# Fitting a nanobody to a helical face of a bacterial immunity protein

A protein surface that mixes greasy and charged side chains poses a double problem: a binder must cover the hydrocarbon without stranding the charges away from water. The contact-dependent growth inhibition system immunity protein from Nocardioides presented such a site, with alanines, leucines and valines lying among acidic and basic residues, mostly on helices.

Target sequence, possibly a single domain: MSAFELLGGAYFYQTWSYDYPTPEAVVTHFLDDEPESVVELLTEVDRFIASDLSESQLDDVLDKAGFCYSPRLDGRTNRGWLEVVAAMSARHVLRLPPEHD

Starting nanobody: QVQLQESGGGLVQAGGSLRLSCAASGRTFRIYLMGWFRKAPGKEREFVAAIDVIVNEIYYADSVKGRFAFSRDNAKNTVYLQMNSLKPEDTAVYYCVALVIPIDNPDAPYAFVYWGQGTQVTVSS

Predicted starting complex, target first:
């Protein structure tokens, strides 16, 4: 199971939105829980961001990885949300302070 | 391999200024973060300043806010740290750091953290 599949399948479960106020809160929990997977997650997400996949194909990538979260149904692009995940992962690798004080 | 070349360290009196530079070179790569950490004797390595290239945001440690100014060259591979109002407490070895993905071989991309050799900054009272 890749880091991306672990994030999707185990953390973005069907009822995640009852337990977390935002998808970013789920990602934060994953990064804290699975520090050994953070570099792999960043690498996988960068591959999807840099790809020529359409937004519709990225829907399929998320679904196949087990995500019960669709950025496009949340008013975001898949690529835009994946960029947020990459940024959060990168900052976690170096233990940087949060984006906001 | 990616190489980080630091310059600009030295000895300065309290209240003085120094400007550090760090240039990244080597194989073709995409940068996610680039910035500075420092290590003083008897202390753990601590974050100073960095840019998150994905969201284009600059972050500072609380201890340097308002005194240090981080900037990045338009070429995207060079960062600077303008250090003003230096205090003896700023004395440390300053390390450039970069989190990058090499992109010249798409078969096996993996993110790596690269550190420079460090440059000594000494602030006398």
């Amino acid at each position: 199971m890749s880091a991306f599949e672990l994030l999707g399948g185990a953390y973005f479960y069907q009822t995640w939105s009852y337990d977390y106020p935002t998808p970013e809160a789920v990602v934060t929990h994953f990064l804290d829980d699975e520090p050994e997977s953070v570099v792999e997650l960043l690498t996988e997400v960068d591959r999807f961001i840099a790809s020529d996949l359409s937004e519709s194909q990225l829907d399929d990538v998320l679904d196949k990885a087990g995500f019960c979260y669709s950025p496009r149904l949340d008013g975001r692009t898949n690529r835009g949300w994946l960029e947020v995940v990459a940024a959060m992962s990168a900052r976690h690798v170096l233990r940087l302070p949060p984006e906001h004080d | 391999q990616v190489q980080l070349q630091e310059s600009g360290g030295g000895l300065v009196q309290a209240g003085g200024s120094l400007r550090l530079s760090c240039a990244a070179s080597g194989r073709t790569f995409r940068i996610y973060l680039m910035g500075w950490f420092r290590k003083a004797p008897g202390k753990e390595r601590e974050f100073v300043a960095a840019i998150d290239v994905i969201v284009n945001e600059i972050y500072y440690a609380d201890s340097v806010k308002g005194r240090f100014a981080f900037s990045r060259d338009n070429a995207k591979n060079t960062v600077y740290l303008q250090m003003n109002s230096l205090k003896p407490e700023d004395t440390a070895v300053y390390y450039c750091v970069a989190l990058v993905i090499p992109i010249d071989n798409p078969d096996a991309p993996y993110a790596f953290v690269y550190w420079g050799q460090g440059t000594q900054v000494t602030v006398s009272s």

Every structure and binding outcome here was computed, and no affinity was measured in the laboratory. Residues are numbered sequentially along each chain, not by an antibody scheme, and CDR1 to CDR3 are the nanobody's binding loops. A script chose the swaps, always in the binder, and each step was compared with the reference, the best design up to that point.

## Step 1: L33Y + L99I

Binder L33, in CDR1, lay against target A90, R91, L94 and L96, while L99, in CDR3, touched target L42, A90 and V93. Predicted affinity decreased sharply, and the starting design remained the reference. The variant had no reliable docked position. A bulky ring or an earlier branch point may have fitted this nonpolar patch poorly.

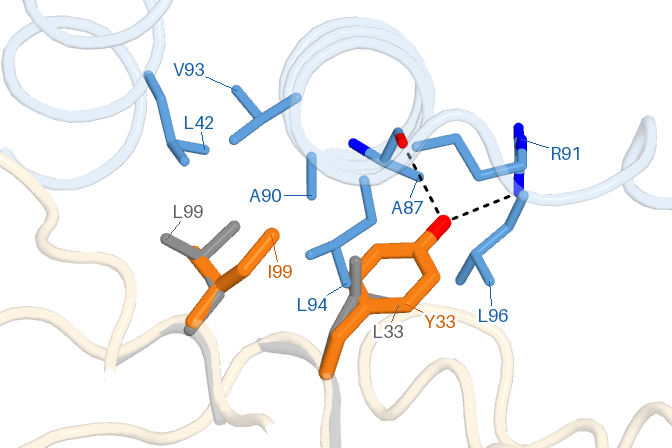
L33Y + L99I near target A90, R91 and L94, with old side chains gray, new ones orange and target residues blue, as in all close-ups. Only one of the repeated predictions is pictured each time, with dashes for its possible hydrogen bonds; the description keeps to bonds found in a majority of the models.

## Step 2: Y32G + E57D + L99Y + Y110L

Y32 in CDR1 covered target L42, D46, A86 and A90 and hydrogen-bonded to D46. E57 in CDR2 sat near the like-charged target E99, L99 met the nonpolar patch, and Y110 in CDR3 touched target V39. The modelled interface deteriorated, and the swaps were dropped. No dependable pose emerged, though losing the whole Y32 side chain was one plausible cause.

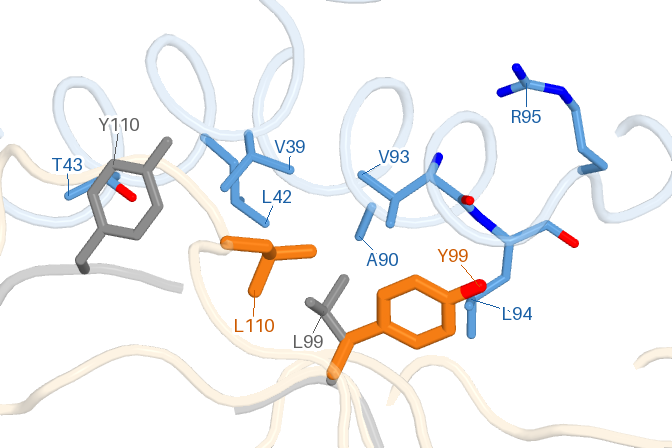
L99Y + Y110L, laid onto the reference pose near target V39, L42 and V93.

## Step 3: A111V

A111 in CDR3 made a backbone hydrogen bond to target T43. Predicted affinity increased greatly, and the variant became the reference. In place of that bond, V111 nestled against target V39 and L42, probably burying hydrocarbon that alanine was too short to reach. Other contacts adjusted: binder L99 traded target L42 for L94, and V55 gained target E83 and V84.

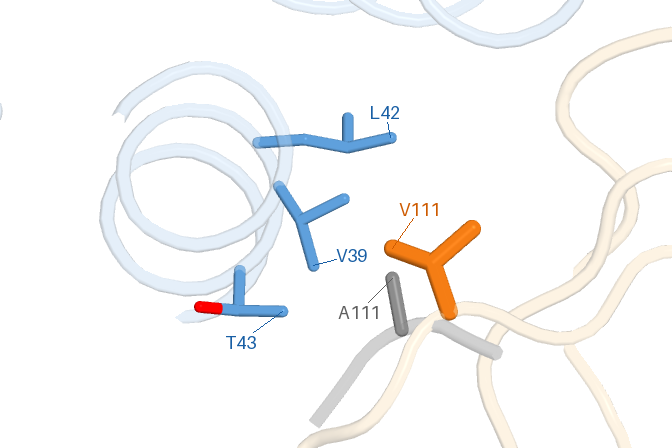
A111V beside target V39, L42 and T43.

## Step 4: V97W + I101P

In CDR3, V97 touched target L94, and I101 spanned target L42, T43 and D46. The pair was predicted to diminish binding severely and was discarded. The complex could not be placed with confidence. Tryptophan may have crowded L94, or proline may have distorted the loop.

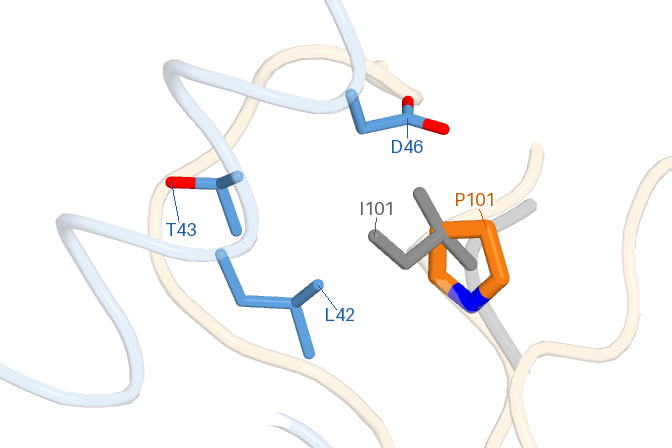
I101P, overlaid on the reference pose by target L42, T43 and D46.

## Step 5: R30G + D52M + Y59E + V113F

R30 in CDR1 formed a salt bridge with target D46. In CDR2, D52 touched target A87 and R91, and Y59 touched R91 and L96. V113 in CDR3 met target L94. The modelled interface deteriorated badly, so the reference stood.

The binder shifted, with G30 losing the bridge, M52 keeping only R91 and F113 moving to target V93. Framework residues F37 and F47 slid from target L96 to L94. E59 gained salt bridges to target R91 and R95, which apparently could not repay the disruption.

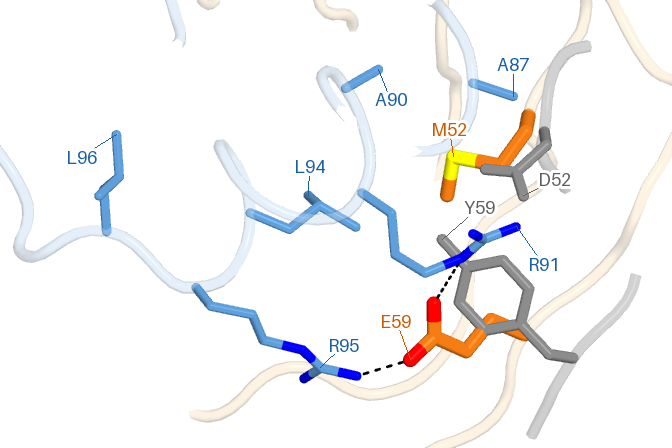
Y59E + D52M near target A87, R91, R95 and L96.

## Step 6: V55I

V55 in CDR2 rested on target E83, V84 and A87. The swap was predicted to boost binding and was carried forward. I55 had the same partners, so its extra carbon presumably filled the existing space more snugly.

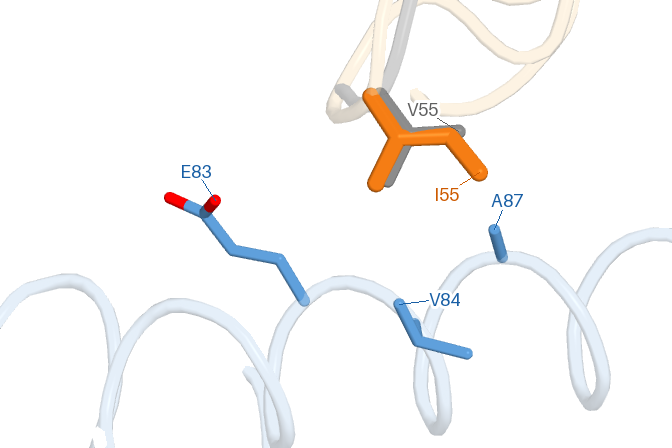
V55I against target E83, V84 and A87.

## Step 7: L33R + P109G

L33 now touched target R91 and L94, while P109 in CDR3 only grazed target T43 and R47. Predicted affinity decreased steeply, and neither swap was kept. No trustworthy pose was found. Arginine may have been repelled by R91, and glycine may have loosened the loop.

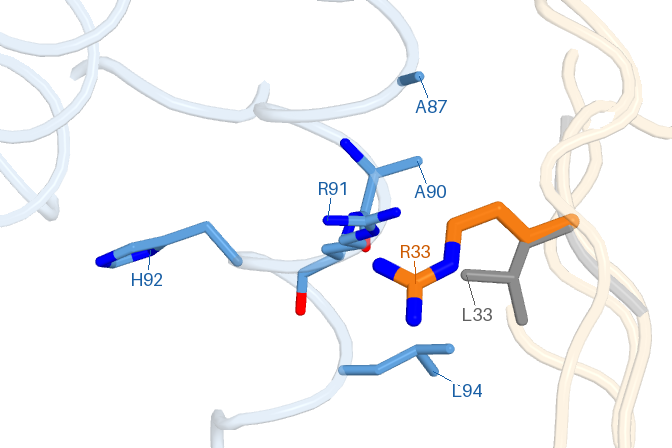
L33R, placed on the reference pose near target A90, R91 and L94.

## Step 8: T28N + L33I

T28 in CDR1 had no lasting target contact, and L33 lay on target R91 and L94. The modelled interface improved, making this the new reference. I33 also reached target A90, N28 stayed free, and binder I54 lost target A87. Closer packing at position 33 was a possible explanation, but the swaps were not tested apart here.

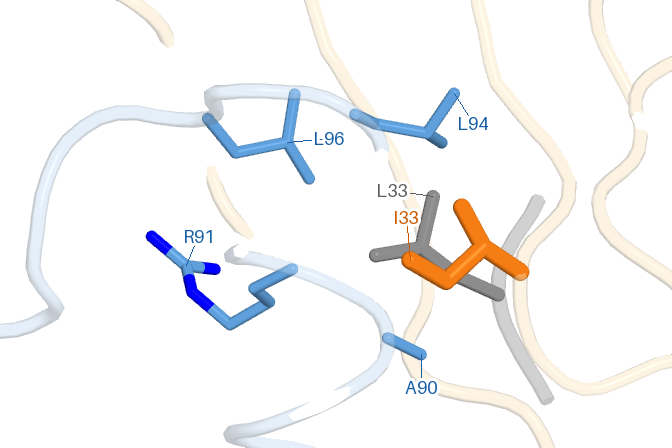
L33I among target A90, R91, L94 and L96.

## Step 9: I33L + I54L + I55V + A108R

I33 touched target A90, R91 and L94. In CDR2, I54 met target I49 and E83, and I55 met E83, V84 and A87. A108 in CDR3 had no steady partner. A large decrease in predicted affinity left the reference in place.

L33 lost A90, L54 lost I49, V55 kept the same neighbors and R108 found none. Undoing step 6 probably contributed, although the blame could not be divided.

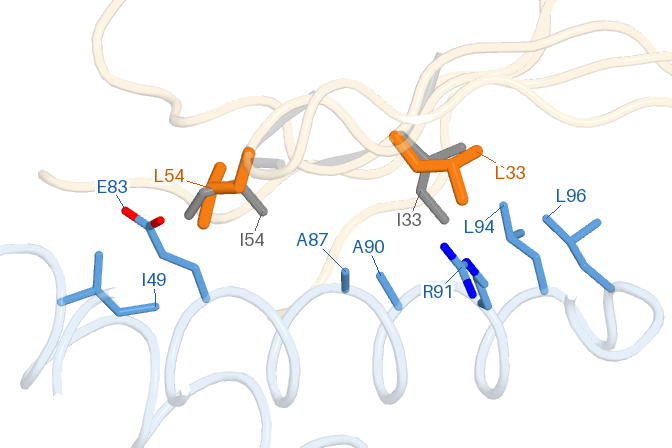
I33L + I54L near target I49, E83, A90 and L94.

## Step 10: I54N + E57T + P102I + I103T

I54 leaned on target I49 and E83, and E57 still sat near target E99. P102 and I103 in CDR3 made no persistent contact. Predicted affinity increased, and all these swaps entered the reference.

N54 hydrogen-bonded to both the backbone and side chain of target E83. T57 removed the like-charge pairing and just brushed target R91. I102 and T103 stayed off the target, and I55 lost target V84. Either the new bonds or the relief of repulsion could have explained the gain.

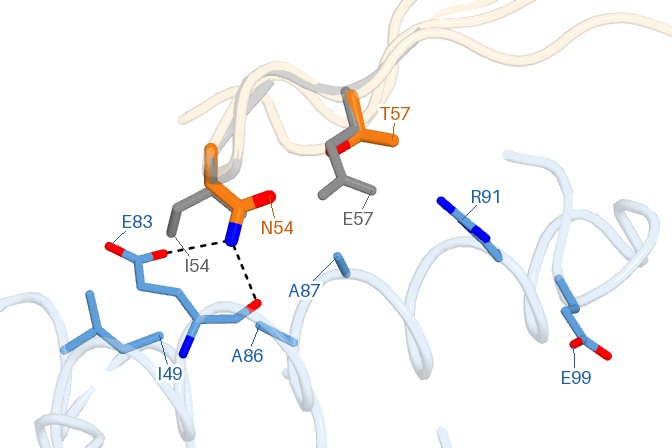
I54N + E57T near target E83, R91 and E99.

## Step 11: Y32M

Y32 covered target L42, D46 and A86 and hydrogen-bonded to D46. This lone swap was predicted to diminish binding greatly and was rejected. M32 retained only L42. Binder D52 also lost a salt bridge to target R91, and N54 its bond to the E83 backbone. The tyrosine therefore seemed to brace the wider interface through its ring and hydroxyl.

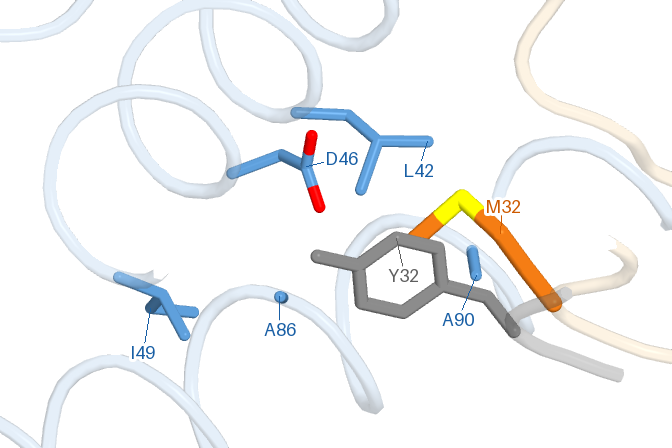
Y32M beside target L42, D46 and A86.

## Step 12: Y32F + Y59K + L99V + I101G

Y32 bonded to target D46, and Y59 lay on target R91 and L96. L99 covered target A90, V93 and L94, and I101 covered L42, T43 and D46. The modelled interface deteriorated heavily, and the set was dropped.

F32 lacked the hydrogen bond, K59 brought positive charge near R91, V99 lost A90, and G101 made no steady contact. Any of these could have been costly.

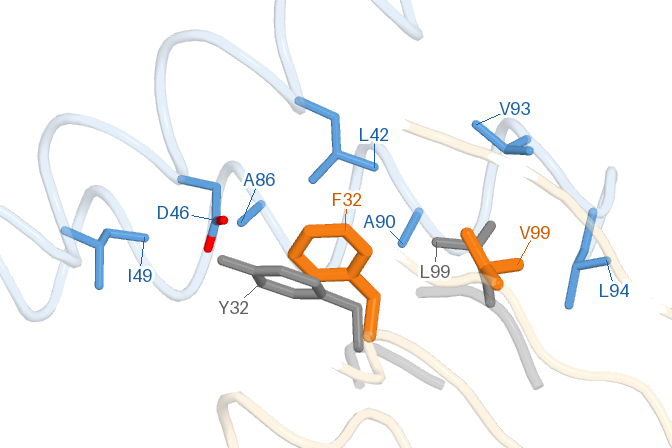
Y32F + L99V near target D46, A90, V93 and L94.

## Step 13: L99H

L99 occupied the patch formed by target A90, V93 and L94. Predicted affinity decreased markedly, so leucine stayed. H99 kept those neighbors and added a hydrogen bond to the A90 backbone, while binder N54 lost its bond to the target E83 backbone. Burying a flat, polar ring here probably cost more than the new bond returned.

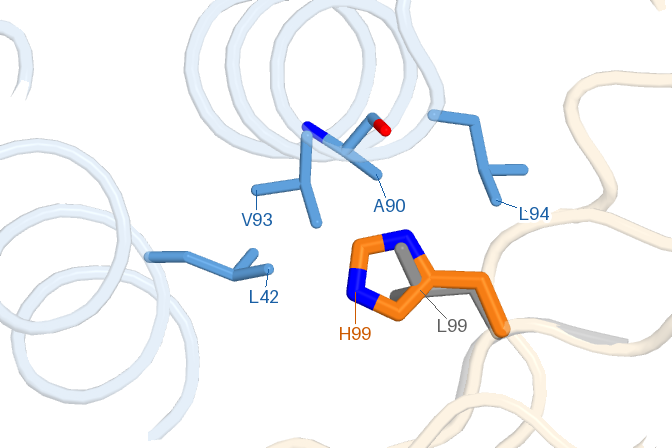
H99 replacing L99 by target A90, V93 and L94.

## Step 14: I33L

I33 contacted target A90, R91, L94 and L96. Predicted affinity was essentially unchanged, and the reference kept isoleucine. L33 gave up only A90. Either isomer thus appeared adequate, which cautioned against crediting step 8 to that contact alone.

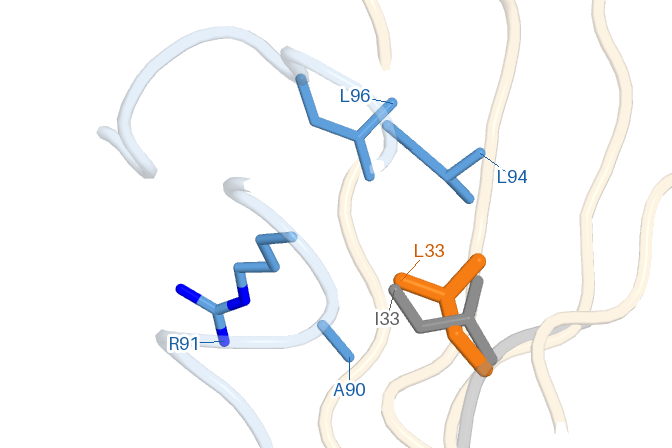
I33L beside target A90, R91, L94 and L96.

## Step 15: L99W + Y110Q

L99 sat on target A90, V93 and L94, whereas Y110 by now only skimmed target T43. The pair was predicted to diminish binding drastically and was set aside. No convincing docking remained. Oversized tryptophan was the likelier culprit, given how little Y110 touched.

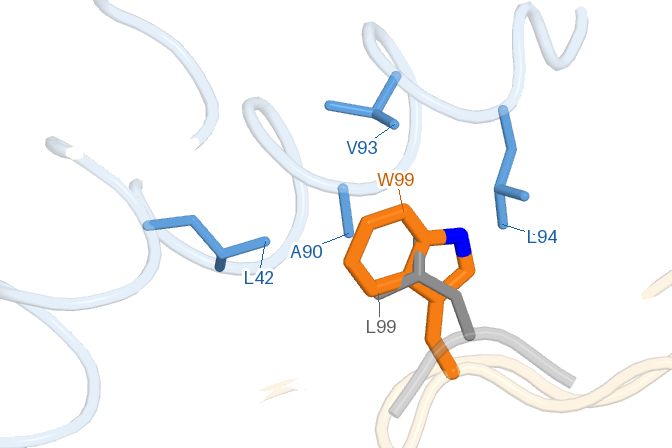
L99W near target L42, A90, V93 and L94.

## Step 16: Y59S + Y110R

Y59 lay against target R91 and L96, and Y110 lightly touched target T43. The modelled interface held about level, and the reference was retained. S59 hydrogen-bonded to R91, perhaps offsetting the lost packing, while R110 had no stable partner. Neither tyrosine seemed indispensable.

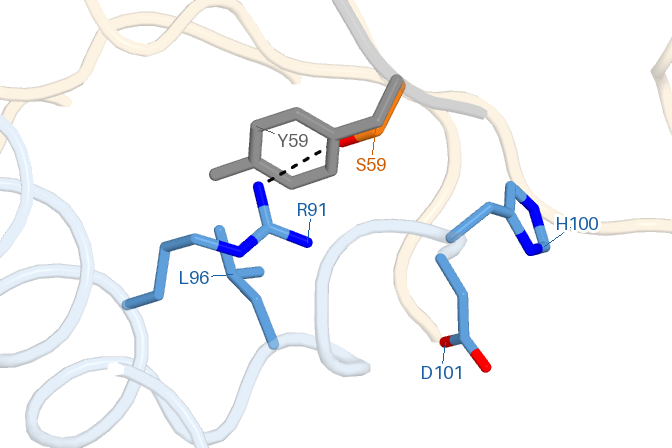
Y59S near target R91 and L96.

## Step 17: R30Y + I101W

R30 paired with target D46, and I101 rested on target L42, T43 and D46. Predicted affinity decreased by a wide margin, and both swaps were dropped.

The pose moved, leaving Y30 without a partner and W101 on target D46 and R47. Binder Y32, I33 and D52 lost packing on target A86, R91 and A87, respectively. The missing charge, the added bulk or both may have displaced the nanobody.

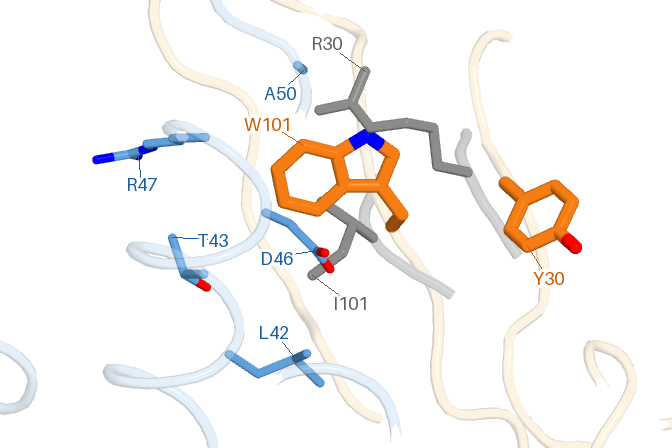
I101W + R30Y near target L42, D46 and R47.

## Step 18: R30M + I33V + I55Y + I101H

R30 and I101 both met target D46, I33 covered the patch around target L94, and I55 touched target E83 and A87. The modelled interface deteriorated severely, leaving the reference unchanged. With the pose too uncertain to interpret, no single swap could be blamed.

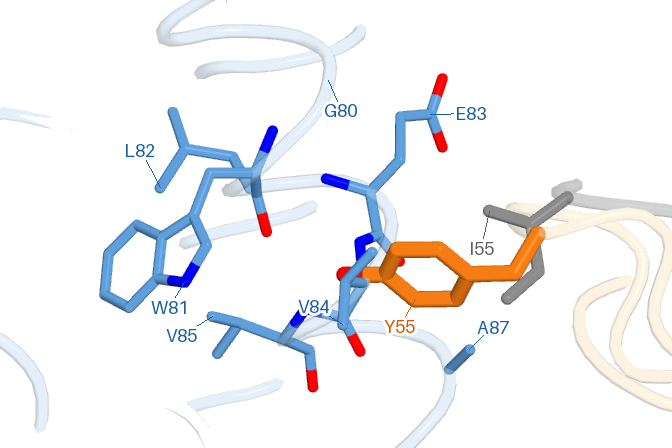
I55Y, superimposed on the reference pose near target E83, V84 and A87.

## Step 19: D52G + L99I

D52 touched target A87 and formed a salt bridge with R91, while L99 covered target A90, V93 and L94. These swaps were predicted to diminish binding strongly and were not kept. As in step 1, a variant carrying I99 had no reliable pose. Leucine's shape may have mattered, though glycine also removed the salt bridge.

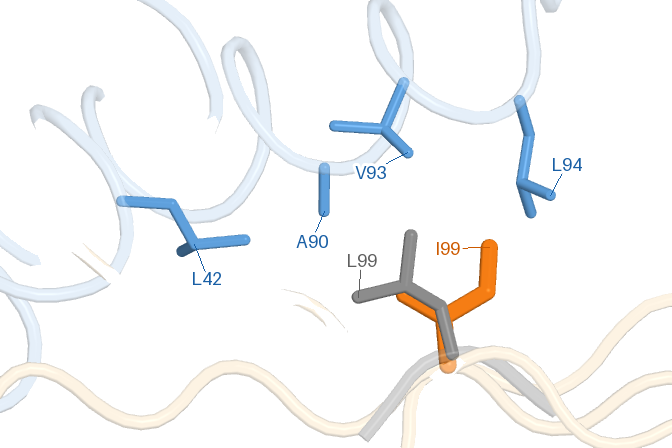
L99I, set onto the reference pose by target A90, V93 and L94.

## The resulting design

The best design came from step 10 and carried T28N + L33I + I54N + V55I + E57T + P102I + I103T + A111V. Its interface was confidently modelled, and its predicted affinity far exceeded that of the starting nanobody.

Final sequence: QVQLQESGGGLVQAGGSLRLSCAASGRNFRIYIMGWFRKAPGKEREFVAAIDVNINTIYYADSVKGRFAFSRDNAKNTVYLQMNSLKPEDTAVYYCVALVIITDNPDAPYVFVYWGQGTQVTVSS

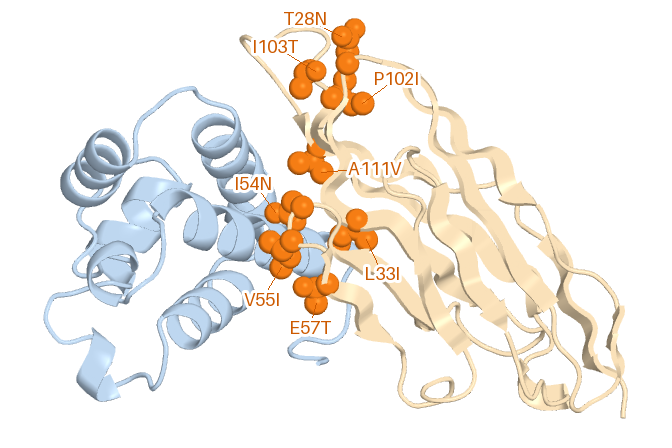
The final complex, with the target pale blue, the binder pale orange and side chains that differ from the start as orange spheres.

## What this target wants from a binder

The predictions favored medium-sized aliphatic side chains on the target's nonpolar patches. Single swaps supported binder V111 against target V39 and L42, I55 against E83 and A87, and L99 against A90, V93 and L94. Position 33 accepted isoleucine or leucine. Binder V97, I101, V113 and framework F37 and F47 completed the packing, though none was tested alone.

At the charged residues, the models favored complementary partners: binder Y32 and R30 for target D46, D52 for R91, and N54 for E83, with neutral T57 replacing an acid near E99. Only Y32 had support from an isolated swap. Positions 59 and 110 tolerated serine and arginine together.

The predictions argued against replacing Y32 or L99. Less directly, they disfavored removing the salt bridges, putting large rings at positions 33, 97 or 101, and placing positive charge beside target R91. A new hydrogen bond or salt bridge was no guarantee of higher predicted affinity when the surrounding fit suffered.